# Reading side-chain changes in a minibinder against a DUF5872 protein

An arginine on one of the target's helices stood out at this site: binder glutamates paired with its charge while aromatic rings lay against it. The target was a DUF5872 domain-containing protein, and its partner was a 94-residue minibinder. All structures and binding effects here were computed rather than measured.

Target sequence: MVKFKDYPDFKPNLTPKQVLRMGSFGGTYFRNINSGVTGKKHSGKTAIKEYPKDWFKGIDIEKKITSQTYDKNVNTYKVKCGSSLEDWESKDWIKKQDPYGWFQWYCRFYMGRRTKDDQRQIDRWSKIAGPKGRFRRNLMNKVIKSGKSYNDKSVSPVIRQVLQHWGYKLTKSHLDSYKKSR

Starting binder: SKLTFMSVVKEAVKFFKEKIGGVTEEHLEELEEIIMIFAPAFLDVPPKPENRGERERNKEEIIDYLLMFLREEFPEAGKEKGEEFRELLNRLMQ

That arginine was Arg134. Nearby, the target offered a hydrophobic surface including Trp88, Phe135 and Val162, and a loop running from Lys80 to Ser83. The binder engaged these mainly through helices 2 and 3.

## 1. Glutamate 32 to glutamine

Predicted affinity was essentially unaltered by mutating glutamate 32 to glutamine, so the starting design stayed. This helix 2 residue traded its salt bridge with the target's Lys91 for a hydrogen bond, suggesting that a neutral polar partner served about as well as a charged one.

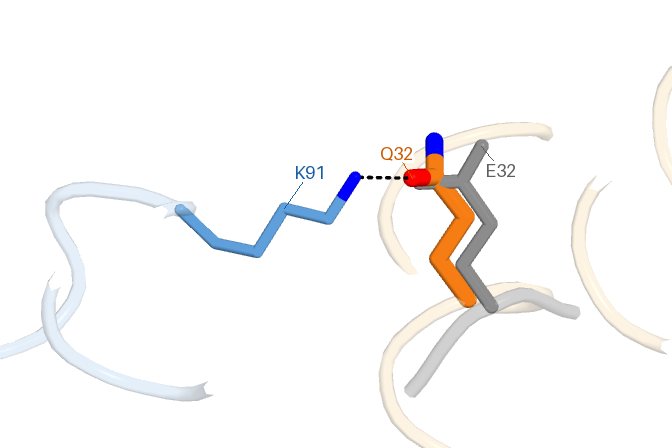
Glutamate 32 to glutamine beside target Lys91, with the old side chain gray, the new one orange and the target blue. In every panel, a dashed line is a polar contact in that particular model; only those that persist from model to model count as bonds in the text.

## 2. Isoleucine 37 to histidine

Once the binder acquired isoleucine 37 to histidine, the complex was predicted to be more stable, making this the best design so far. On helix 2, histidine kept the backbone hydrogen bond to target Gly82 and the packing against Trp88, Phe135 and Val162. It lost target Ile128 but reached Trp166, adding both packing and a hydrogen bond. A flat, partly polar ring seemed to suit this aromatic pocket.

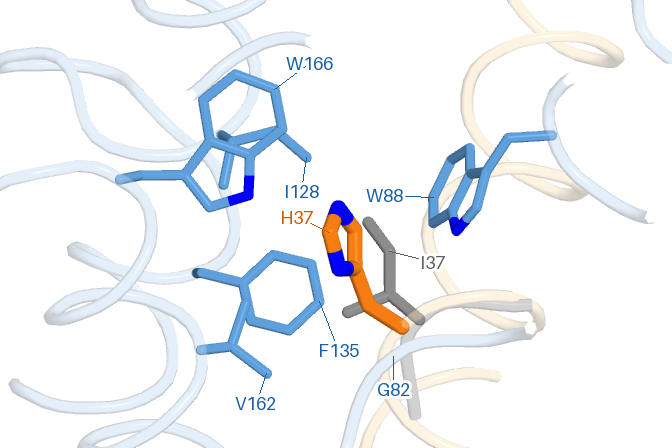
Isoleucine 37 to histidine among target Trp88, Phe135, Val162 and Trp166.

## 3. Lysine 17 to glutamate, histidine 37 to leucine

The call for lysine 17 to glutamate with histidine 37 to leucine was flat predicted binding, and neither was kept. Position 17, on helix 1, made no lasting target contact in either form. Leucine gave up target Trp166 and regained Ile128, so the hydrogen bond looked dispensable. Histidine and leucine both lack isoleucine's branch next to the backbone, which may have mattered more, though the paired mutation blurred the comparison.

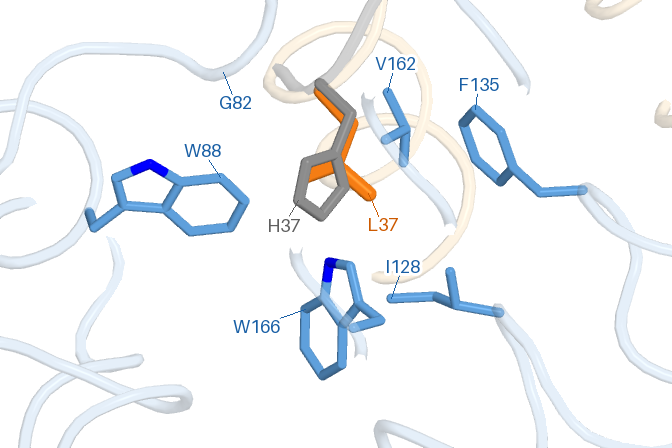
Histidine 37 to leucine among target Trp88, Ile128, Phe135 and Trp166.

## 4. Alanine 41 to tryptophan

Compared with the best design so far, alanine 41 to tryptophan produced looser predicted binding and was dropped. The helix 2 alanine had rested against target Val158 and formed a backbone hydrogen bond with Lys80. Tryptophan held neither contact, probably because its bulk did not fit where the two backbones approached.

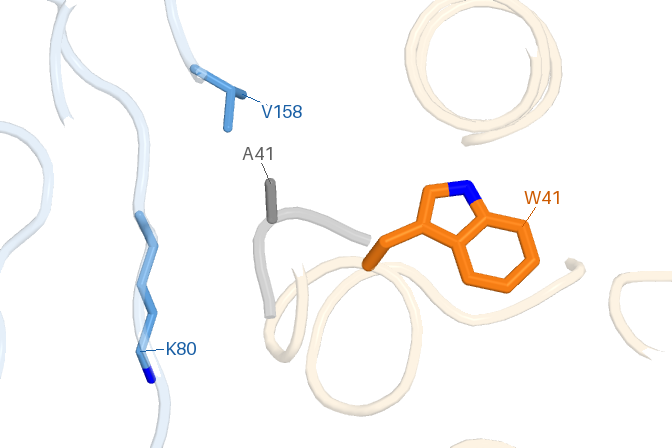
Alanine 41 to tryptophan near target Lys80 and Val158.

## 5. Glutamate 32 to tyrosine

Engineered into the best design so far, glutamate 32 to tyrosine preserved modelled binding and was not adopted. The salt bridge to target Lys91 gave way to ring packing against Lys91 and Trp93, apparently an even exchange.

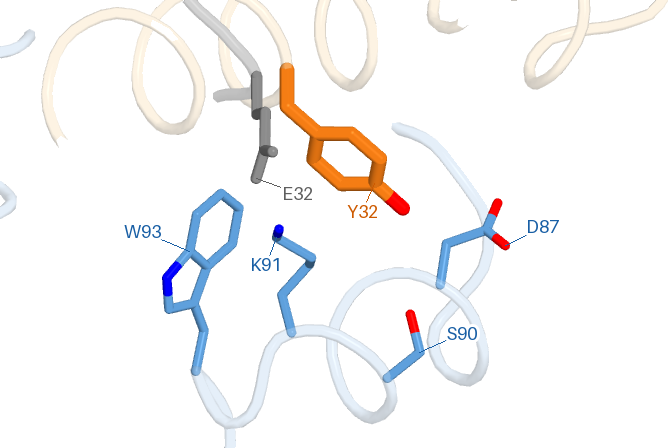
Glutamate 32 to tyrosine beside target Lys91 and Trp93.

## 6. Glutamate 26 to tryptophan

Computed affinity was compromised by glutamate 26 to tryptophan, so the glutamate stayed. On helix 2, it had only grazed target Lys127, and tryptophan merely brushed Arg134. Binder Glu30 and Glu33 even gained salt bridges to target Lys127, so the contacts did not explain the decline.

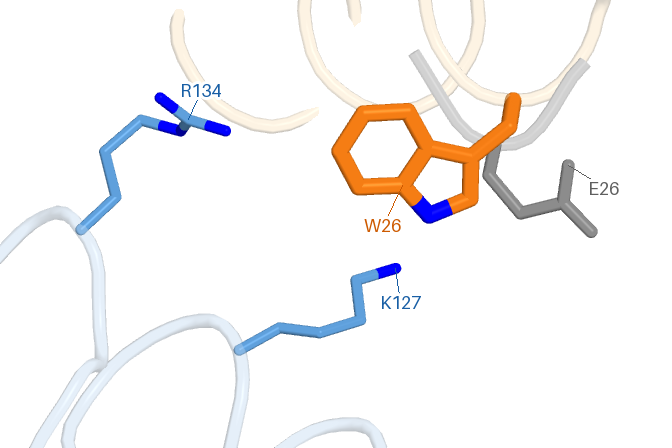
Glutamate 26 to tryptophan near target Lys127 and Arg134.

## 7. Glutamate 54 to serine, phenylalanine 69 to aspartate

With glutamate 54 to serine and phenylalanine 69 to aspartate, the complex was expected to be far less stable, and both helix 3 mutations were discarded. Serine lost the salt bridge to target Lys72. Aspartate replaced ring packing on target Arg134 with a salt bridge, while binder Tyr65 also lost touch with that arginine. Another acid may have been a poor substitute for aromatic cover on an arginine already paired with glutamates, but neither mutation was tested alone.

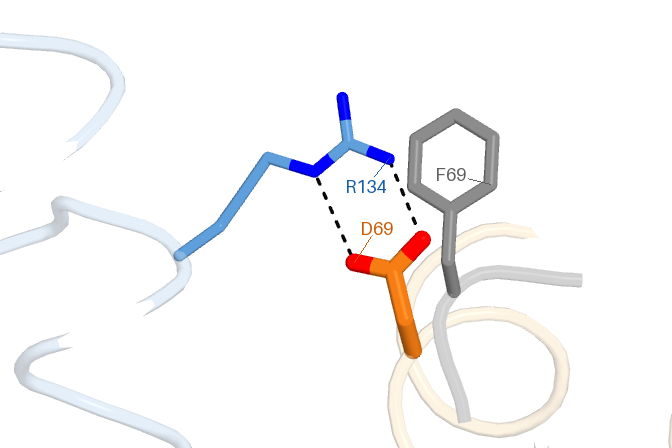
Phenylalanine 69 to aspartate beside target Arg134.

## 8. Phenylalanine 38 to glutamate

For phenylalanine 38 to glutamate, predicted binding came out flat, and phenylalanine remained. The helix 2 ring had touched target Val158 and Ile159, whereas glutamate lay against Phe135 and Val158. A charge is usually costly beside such greasy residues, but glutamate's methylene groups may have supplied enough packing.

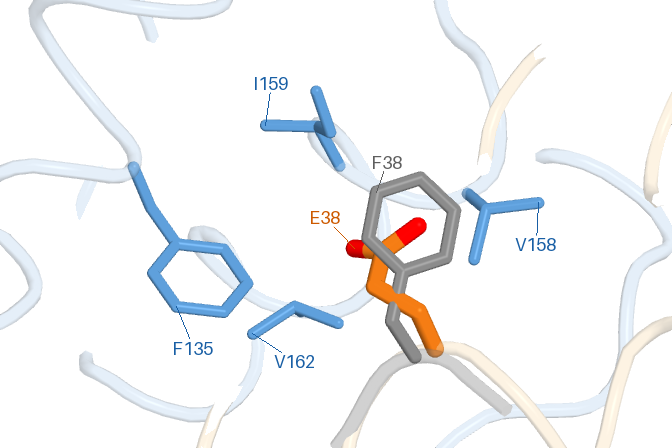
Phenylalanine 38 to glutamate near target Phe135, Val158 and Ile159.

## 9. Tyrosine 65 to isoleucine

Tyrosine 65 to isoleucine produced tighter predicted binding than the best design so far and was carried forward with His37. On helix 3, isoleucine retained packing against target Phe135, Asn138 and Ile159, but gave up contact with Arg134 and a hydrogen bond to the Phe135 backbone. A compact hydrophobic side chain plausibly fitted this patch better. Elsewhere, binder Met36 gained a further hydrogen bond to target Ser83.

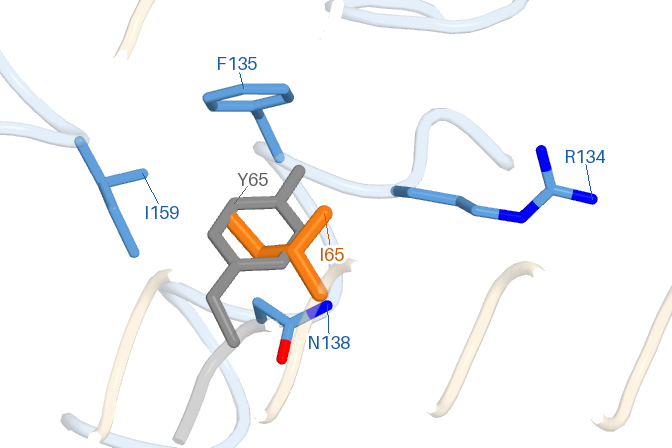
Tyrosine 65 to isoleucine among target Arg134, Phe135, Asn138 and Ile159.

## 10. Glutamate 60 to tyrosine, glutamate 61 to phenylalanine

Built in together, glutamate 60 to tyrosine and glutamate 61 to phenylalanine preserved computed binding, and neither was retained. On helix 3, position 60 lost its salt bridge to target Lys142 and found no steady replacement. Position 61 lost its hydrogen bond to target Ser156 and lay against Val158 and Ile159. Hydrophobic contact may have offset the polar losses.

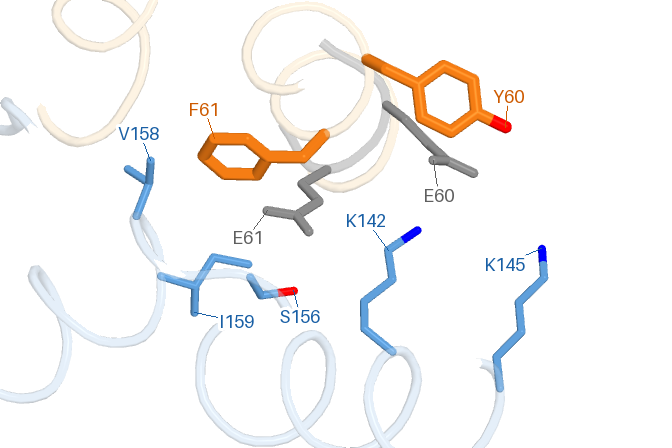
Glutamate 60 to tyrosine and glutamate 61 to phenylalanine near target Lys142, Ser156, Val158 and Ile159.

## 11. Asparagine 58 to tryptophan

Modelled affinity was about the same after mutating asparagine 58 to tryptophan, so this candidate was set aside. The helix 3 asparagine had hardly reached target Val158, while tryptophan covered both Pro157 and Val158. However, binder Arg57 and Glu61 lost packing on that same stretch, perhaps cancelling any benefit.

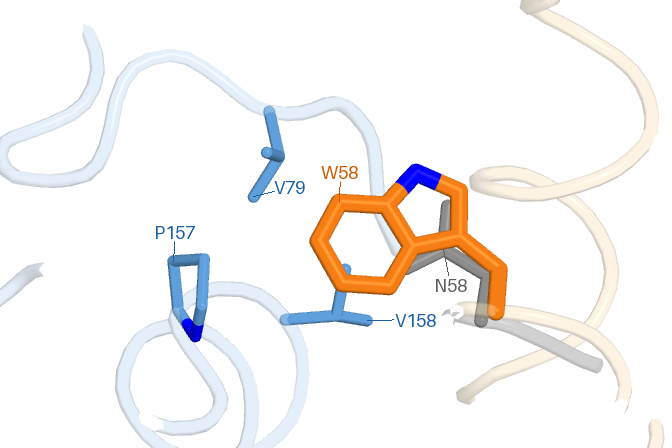
Asparagine 58 to tryptophan near target Val79, Pro157 and Val158.

## 12. Glutamate 33 to aspartate, isoleucine 34 to glutamate

When the binder acquired glutamate 33 to aspartate and isoleucine 34 to glutamate, the complex was predicted to be less stable, and the pair was dropped. The shorter aspartate kept target Trp93 and the Arg124 salt bridge but no longer reached Trp88 or Ile128. Glu34 gained a salt bridge to target Arg134 while bringing charge beside Phe135. Further along helix 2, Met36 lost its hydrogen bonds to target Ser83. Either mutation could have been responsible.

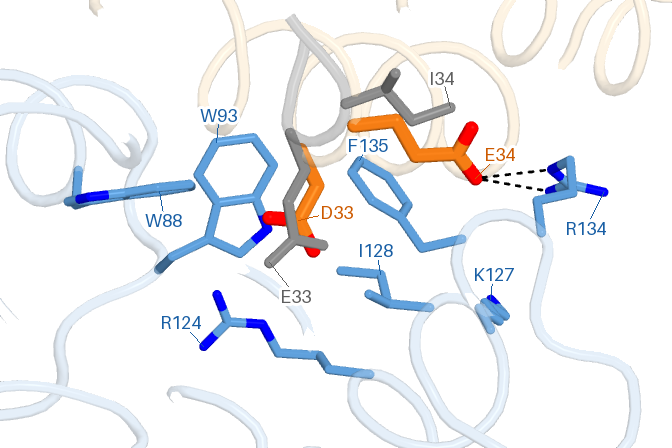
Glutamate 33 to aspartate and isoleucine 34 to glutamate near target Trp88, Arg124, Arg134 and Phe135.

## 13. Proline 40 to glycine, glutamate 61 to methionine

The prediction for proline 40 to glycine with glutamate 61 to methionine was flat binding, so neither went forward. Glycine, on helix 2, exchanged proline's packing along target Lys80, Cys81 and Gly82 for a backbone hydrogen bond to Gly82. Methionine, like phenylalanine before it, left target Ser156 and lay against Val158 and Ile159, again suggesting a tolerant position.

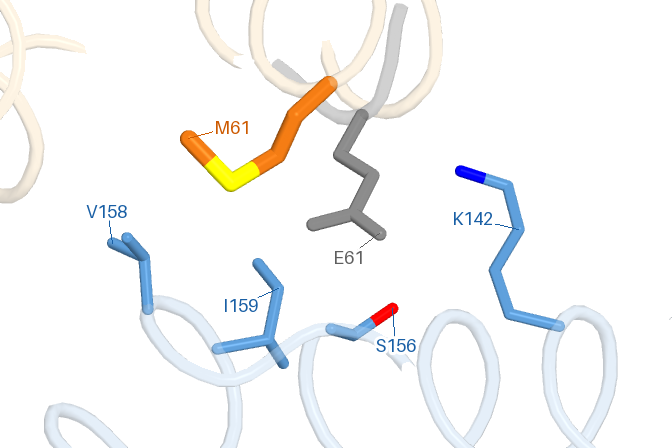
Glutamate 61 to methionine near target Ser156, Val158 and Ile159.

## 14. Methionine 68 to tryptophan

Against the best design so far, methionine 68 to tryptophan gave equivalent predicted binding, and methionine stayed. Both side chains reached from helix 3 to target Arg134, Arg137 and Asn138. There appeared to be room for the larger ring but little reward for it.

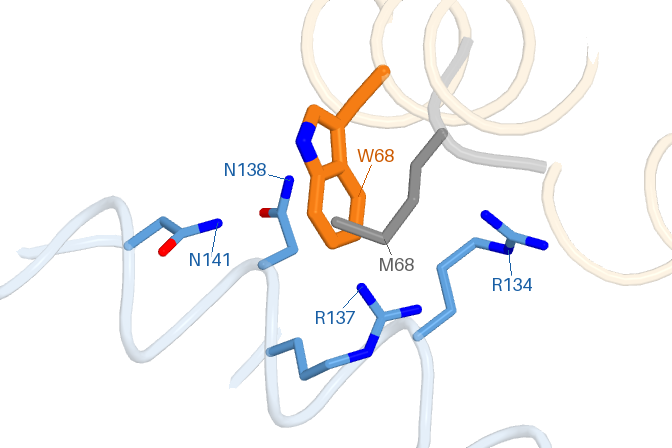
Methionine 68 to tryptophan beside target Arg134, Arg137 and Asn138.

## 15. Glutamate 32 to tryptophan

Introduced into the best design so far, glutamate 32 to tryptophan maintained modelled binding and was not kept. Like tyrosine, it swapped the salt bridge to target Lys91 for packing across Lys91 and Trp93. Acid, amide and aromatic side chains had all fared alike here.

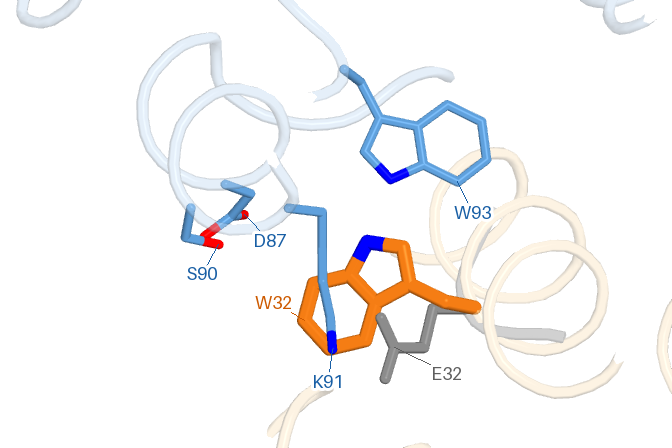
Glutamate 32 to tryptophan beside target Lys91 and Trp93.

## 16. Phenylalanine 5 to threonine, asparagine 58 to isoleucine

With phenylalanine 5 to threonine and asparagine 58 to isoleucine, predicted affinity improved, and both were kept. On helix 1, phenylalanine had skimmed target Ser83 and Asp87. Threonine only brushed Ser83, but neighbouring binder Met6 settled against target Asp87 and Lys91. Ile58 made firmer contact with target Val158, a natural hydrophobic partner. Either change could have helped, although tryptophan had shown that added packing at 58 did not guarantee a gain.

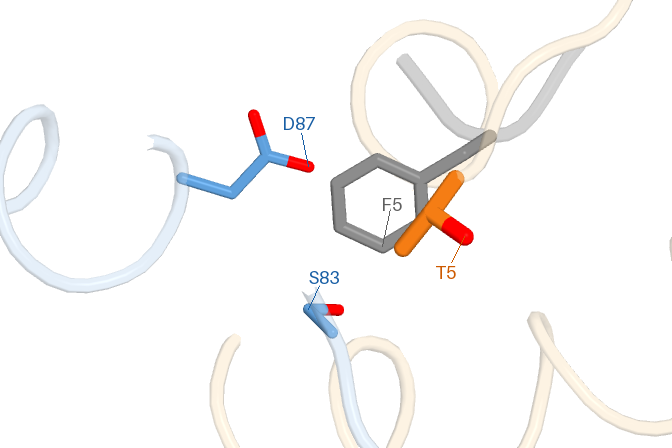
Phenylalanine 5 to threonine near target Ser83 and Asp87.

## The best design and what the predictions favored

Candidate 16, carrying Thr5, His37, Ile58 and Ile65, was the overall best. It ranked far above the start, with a confidently predicted interface.

Final binder: SKLTTMSVVKEAVKFFKEKIGGVTEEHLEELEEIIMHFAPAFLDVPPKPENRGERERIKEEIIDILLMFLREEFPEAGKEKGEEFRELLNRLMQ

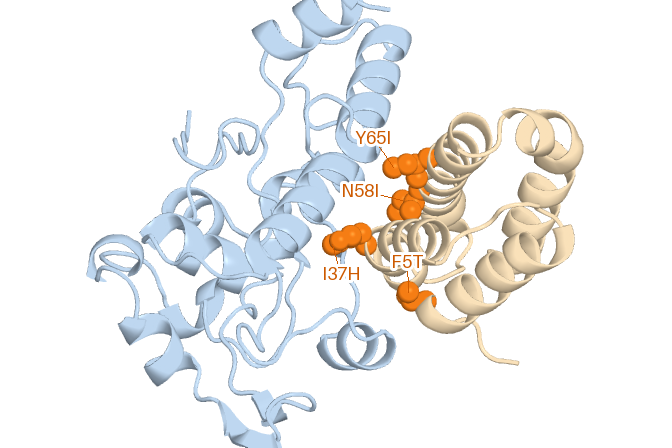
The final complex, with the target pale blue, the binder pale orange and side chains that differ from the start as orange spheres.

On binder helix 2, Met36 and His37 held the target's loop through backbone hydrogen bonds. The predictions favored histidine, or possibly leucine, at 37 in the aromatic pocket, and a small residue at 41. On helix 3 they favored a compact hydrophobic side chain at 65, and isoleucine at 58 when paired with threonine at 5 on helix 1. Around target Arg134, the best design combined packing from binder Met68 and Phe69 with salt bridges from Glu30, Glu72 and Glu73.

Binder positions 32, 38, 61 and 68 tolerated the replacements tried. The predictions argued against tryptophan at 26 or 41, against shortening Glu33 while charging position 34, and most strongly against losing Glu54 and Phe69 together. In both of those pairs, a new salt bridge to target Arg134 failed to make up for what was lost.